# Nanobody mutations against thioredoxin

The target is thioredoxin from Eleusine coracana subsp. coracana: MLRISFRASVMAAGIADEKKPAVFYYTAVWCGPCRAIAPVISKLSDMYPSIPVYKVDIDMDGLGSKLGPLKIFSVPTFHFYHKGEKASEVVGADVKKLEAAMENLHK

The starting nanobody, numbered sequentially along its chain: QVKLQQSGGGLVQPGGSLRLSCAASESLDNLFRAGWYRQAPGNQRELVATITNDGTLNYADSVKGRFTISRDNAKNTVYLQMNNLEPGDTAVYYCNLIVLVGTSRHVFYWGQGTQVTVSS

All structures and binding effects here are computed, not measured.

## Trial 1: T103I/F108Y

What does T103I/F108Y do to the nanobody's CDR3 loop?

Result: Predicted binding is greatly reduced, with no reliable pose. Thr103 originally grazes target Pro33, while Phe108 nestles against target Ile58, Ile72, Phe73, Ser74 and Val75. An added hydroxyl may suit this largely nonpolar patch poorly.

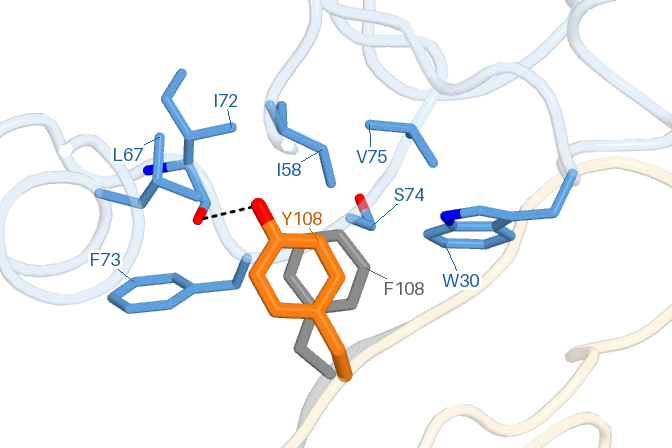
F108Y near target Ile58, Ile72 and Phe73, with the old side chain gray, the new orange and target residues blue. Throughout, dashed lines are the polar contacts of just the one model drawn; the text counts only contacts that most of the models share.

## Trial 2: L100V/R105T

How do two shorter CDR3 side chains, L100V/R105T, fare?

Result: The variant is expected to be a weaker binder. Val100 loses leucine's light touch on target Pro33. Arg105 rests against target Ser74 and Gly92, whereas threonine only skims that area. Binder His106 also loses its packing against target Cys31.

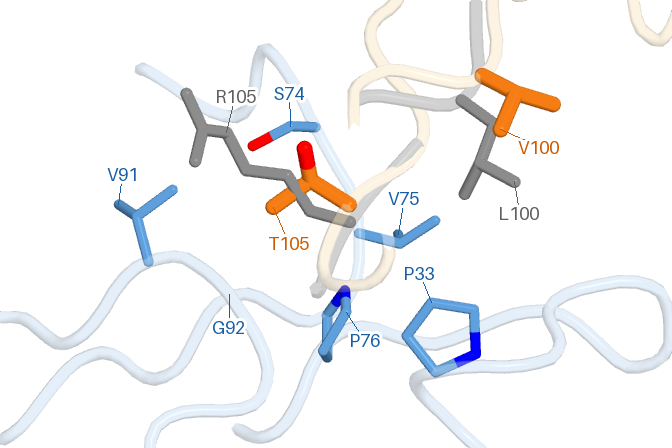
L100V/R105T near target Pro33, Ser74 and Gly92.

## Trial 3: F32V/S104H

What follows from F32V/S104H, in CDR1 and CDR3?

Result: Predicted binding is sharply reduced, and placement becomes uncertain. Originally, Phe32 lies against target Trp30, and Ser104 shares a backbone hydrogen bond with target Ala93. Valine may cover the tryptophan less well than a ring.

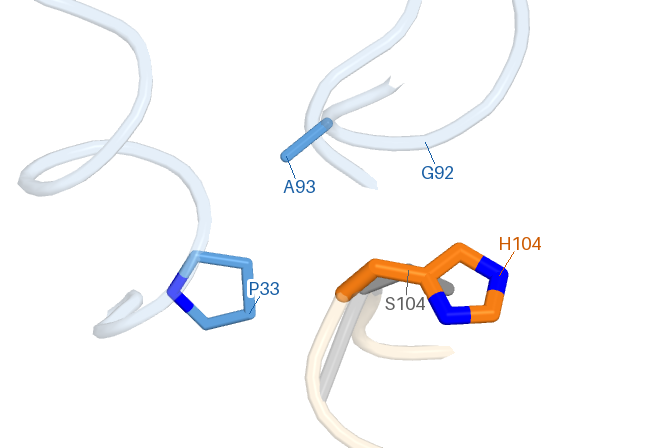
S104H near target Pro33, Gly92 and Ala93.

## Trial 4: F32I/V107A

How does F32I/V107A compare?

Result: A much weaker binder is expected, without a dependable pose. Isoleucine removes the ring facing target Trp30, and alanine trims the side chain touching target Ser74. Either could cost packing.

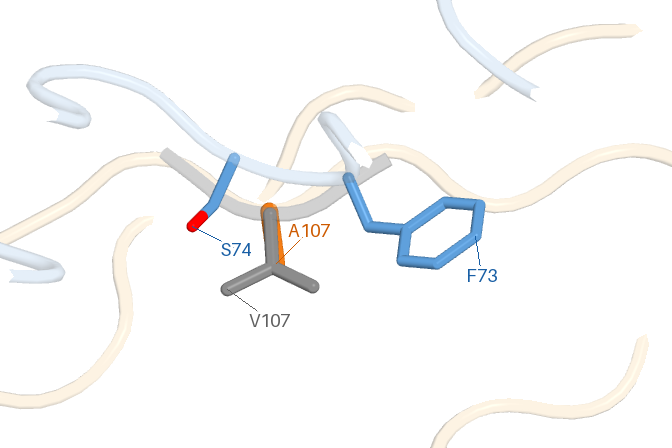
V107A beside target Phe73 and Ser74.

## Trial 5: I98M/S104G

What does added CDR3 flexibility from I98M/S104G do?

Result: Predicted binding is greatly reduced, and docking is unresolved. Methionine replaces the branched isoleucine against target Trp30, while glycine may loosen the backbone that bonds to target Ala93.

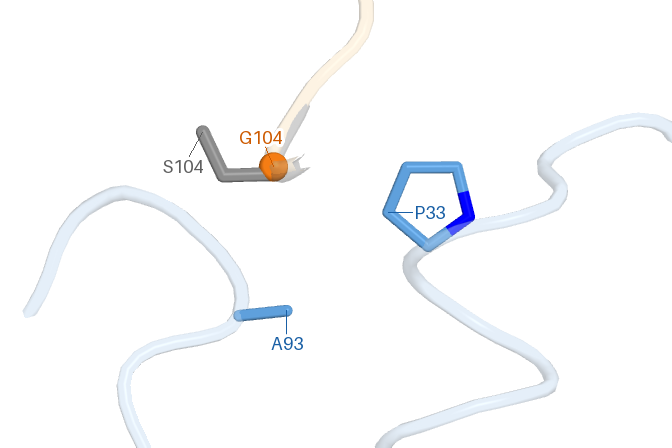
S104G near target Pro33 and Ala93.

## Trial 6: L100V/S104R

What happens when L100V/S104R introduces a positive charge?

Result: Predicted binding is reduced. Arg104 keeps the backbone bond to target Ala93, and adds packing there and a salt bridge to target Asp94. However, binder contacts with target Pro33 (from position 100) and Cys31 (from His106) lapse as in trial 2, suggesting that the shared L100V is responsible.

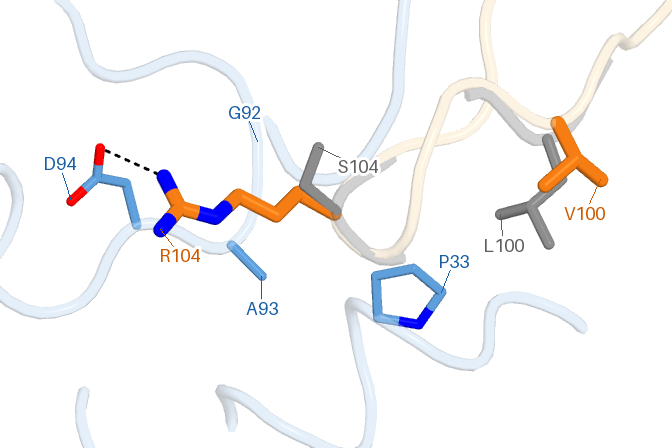
L100V/S104R near target Pro33, Ala93 and Asp94.

## Trial 7: I98L/T103I

How does the aliphatic pair I98L/T103I perform?

Result: It is expected to bind far more weakly and has no trustworthy pose. Leucine shifts the branch point facing target Trp30, and isoleucine removes a hydroxyl near target Pro33. The original contacts do not explain so large a loss.

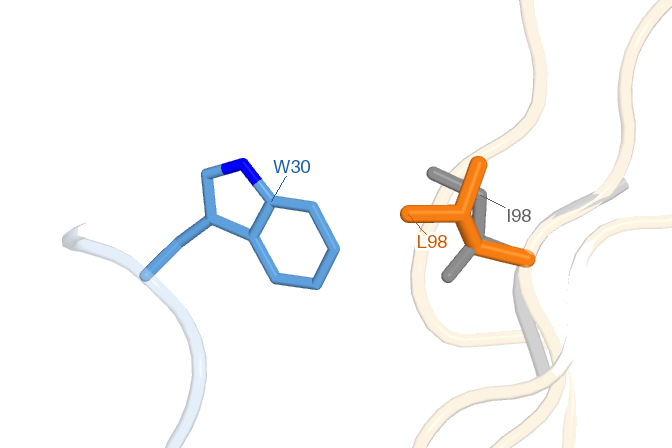
I98L beside target Trp30.

## Trial 8: F32L/H106R

What comes of exchanging two rings through F32L/H106R?

Result: Predicted binding is heavily reduced, leaving the arrangement uncertain. Both original rings touch target Trp30. His106 also meets target Cys31 and Pro33 and bonds to the backbone of target Val75. Long, charged arginine may fit poorly there.

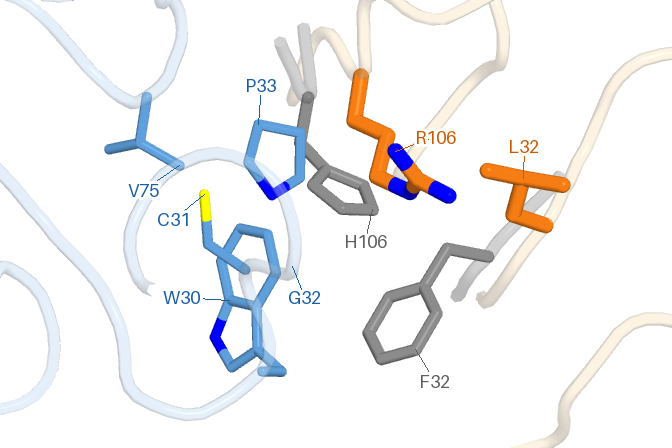
F32L/H106R near target Trp30, Cys31 and Pro33.

## Trial 9: F32Y/F108P

What is the effect of F32Y/F108P?

Result: A far weaker binder is expected, with no settled pose. Tyrosine keeps a ring for target Trp30. Proline, however, lacks both the aromatic surface and the amide hydrogen of Phe108, whose backbone bonds to target Phe73, making it the likelier cause.

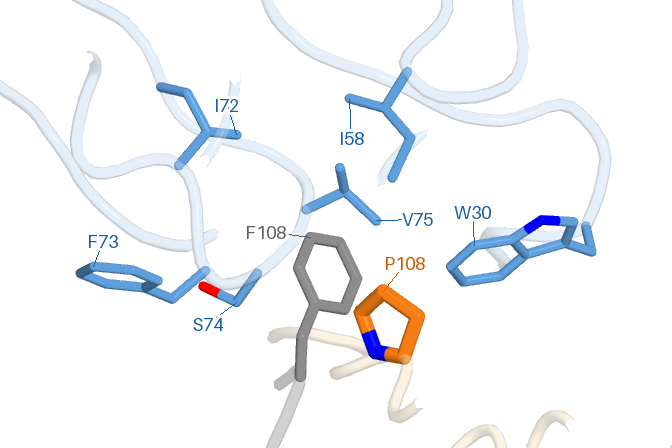
F108P near target Ile58, Ile72 and Phe73.

## Trial 10: V107S/F108V

How does shrinking two neighbors with V107S/F108V turn out?

Result: Predicted binding is reduced. Ser107 trades packing for a hydrogen bond with target Ser74. Val108 keeps the backbone bond to target Phe73 but loses phenylalanine's broad packing, which the new bond apparently cannot offset.

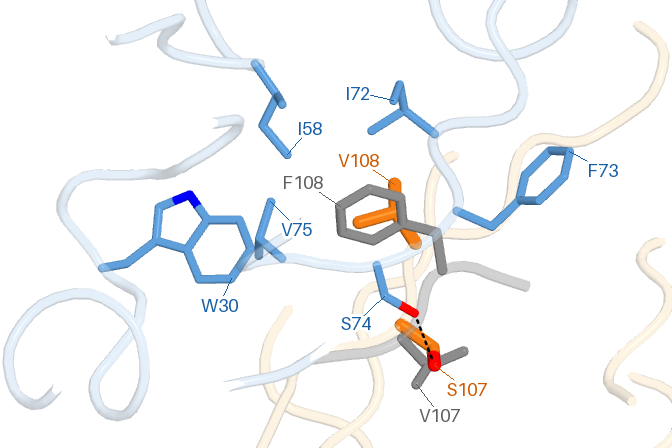
V107S/F108V near target Ile58, Phe73 and Ser74.

## Trial 11: F32H/R33K

What does F32H/R33K do in CDR1?

Result: Predicted binding is improved, and this becomes the working design. His32 lies against target Trp30 as phenylalanine did, while Lys33 gives up arginine's faint contacts with target Trp30 and Asp59. These contacts neither explain the gain nor single out a mutation.

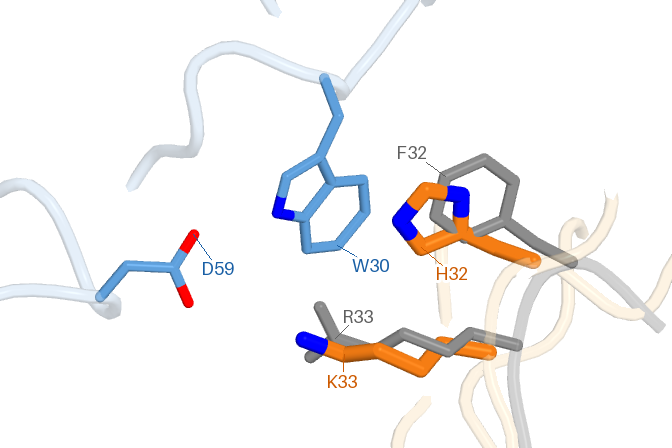
F32H/R33K near target Trp30 and Asp59.

## Trial 12: H32K/V107F

How does the working design respond to H32K/V107F?

Result: It is expected to become a much weaker binder, with uncertain placement. Lysine replaces the ring against target Trp30 with a flexible, charged chain, and phenylalanine may crowd valine's spot beside target Ser74.

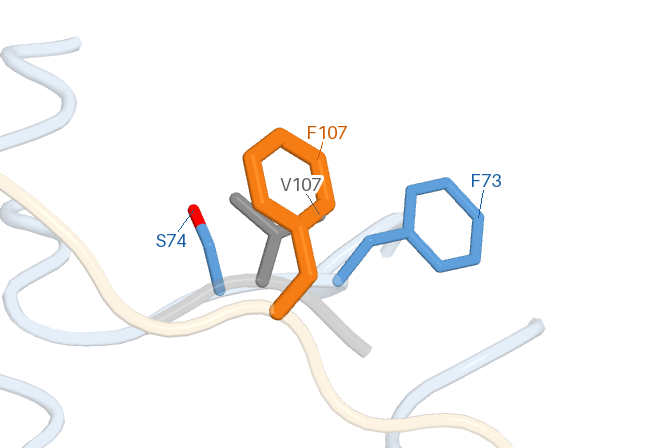
V107F beside target Phe73 and Ser74.

## Trial 13: S104L/F108N

What results from S104L/F108N?

Result: Predicted binding is greatly reduced, and no credible pose emerges. Leucine adds bulk where the binder's backbone meets target Ala93. Asparagine probably cannot replace phenylalanine against the nonpolar target Ile58, Ile72 and Val75.

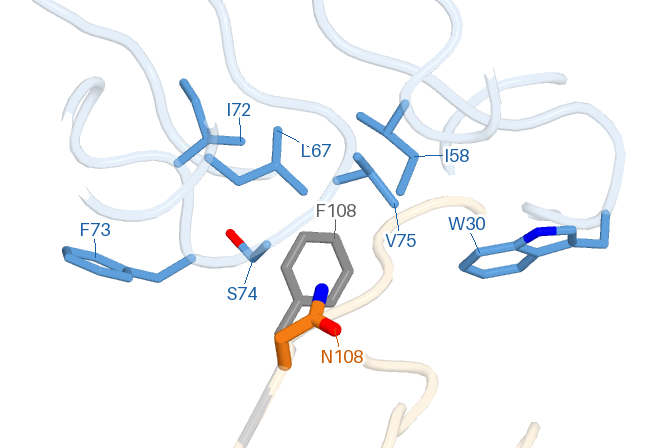
F108N, overlaid on the earlier design's pose, near target Ile58, Ile72 and Val75.

## Trial 14: H32Y/I98E

What happens when H32Y/I98E changes two partners of target Trp30?

Result: The variant is expected to bind far more weakly, its docking unresolved. Tyrosine preserves a ring, but glutamate brings a charge to isoleucine's hydrophobic contact, where shedding water would probably be costly.

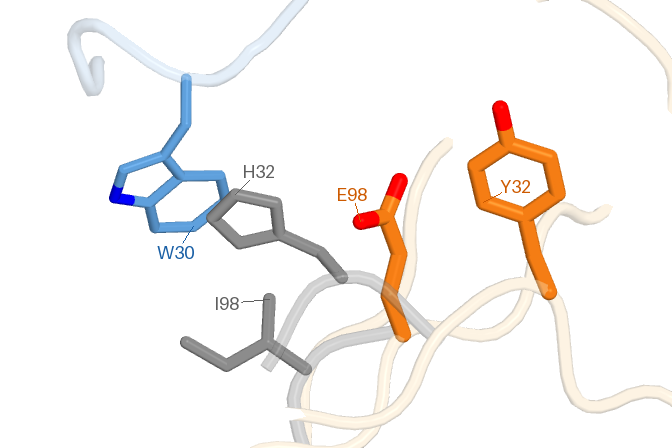
H32Y/I98E around target Trp30.

## Trial 15: I98M/F108Y

How do I98M and F108Y behave together?

Result: Predicted binding is sharply reduced, without a reliable pose. The mutations alter side chains facing target Trp30 and the Ile58 patch. Each has accompanied a large loss before, though neither is tested alone.

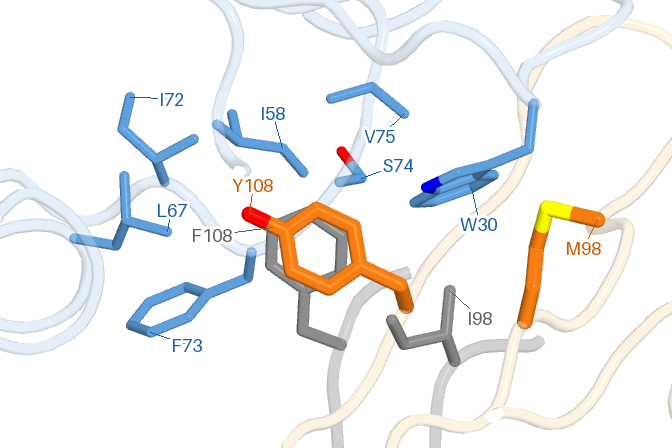
I98M/F108Y near target Trp30, Ile58 and Phe73.

## Trial 16: R105Y/F108P

What does R105Y/F108P do to CDR3?

Result: A much weaker binder is expected, and its position is uncertain. Tyrosine replaces arginine near target Gly92, while proline again threatens the packing and backbone bond at target Phe73. That could mask any effect of Tyr105.

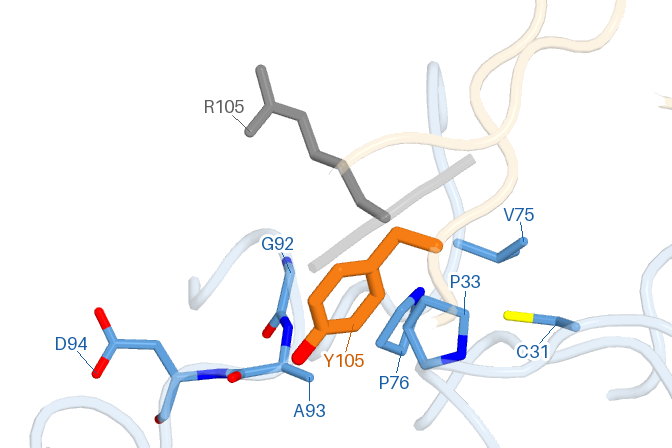
R105Y, overlaid on the earlier design's pose, near target Pro76, Gly92 and Ala93.

## Trial 17: H32Y/S104D

How does H32Y/S104D compare with the working design?

Result: It is expected to be a stronger binder and is carried forward. Tyr32 maintains the contact with target Trp30. Asp104 keeps the backbone bond to target Ala93 and adds packing against it. Either mutation could supply the gain, but tyrosine's acceptance suggests that its partners caused the losses in trials 9 and 14.

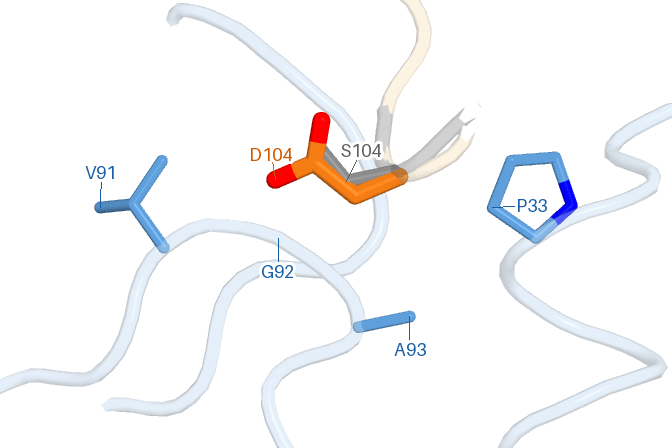
S104D near target Pro33, Gly92 and Ala93.

## The final design

The best design carries F32Y/R33K/S104D: QVKLQQSGGGLVQPGGSLRLSCAASESLDNLYKAGWYRQAPGNQRELVATITNDGTLNYADSVKGRFTISRDNAKNTVYLQMNNLEPGDTAVYYCNLIVLVGTDRHVFYWGQGTQVTVSS

Its predicted binding is greatly improved over the start, with moderate confidence in the modelled interface.

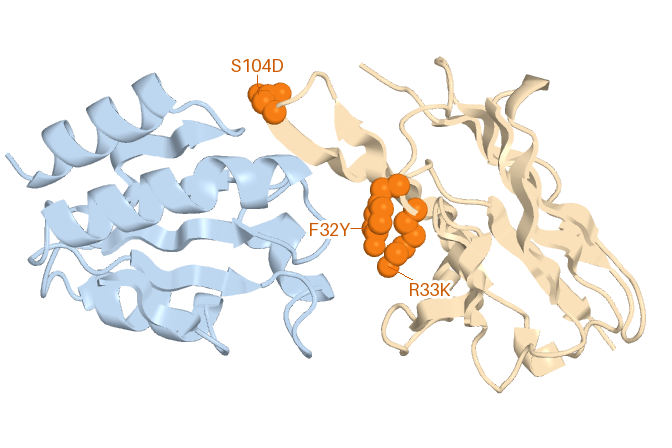
The final complex, with the target pale blue, the binder pale orange and changed side chains as orange spheres.

## What this target wants

The predictions favor a CDR3 whose backbone bonds at positions 104, 106 and 108 to target Ala93, Val75 and Phe73. They favor surrounding target Trp30 with Ile98, His106 and a ring at binder position 32, tyrosine in the best design. Phe108 covers the target's hydrophobic patch, Leu100 meets target Pro33, Arg105 meets target Gly92 and Val107 meets target Ser74. Lys33 and Asp104 appear in the improved combinations.

The predictions disfavor nonaromatic side chains at binder position 32, shortening Leu100, and replacing Ile98 or Phe108, especially with a charge at 98 or proline at 108. An extra salt bridge or hydrogen bond does not appear to repay lost packing. Because every trial pairs mutations, these individual preferences remain inferences.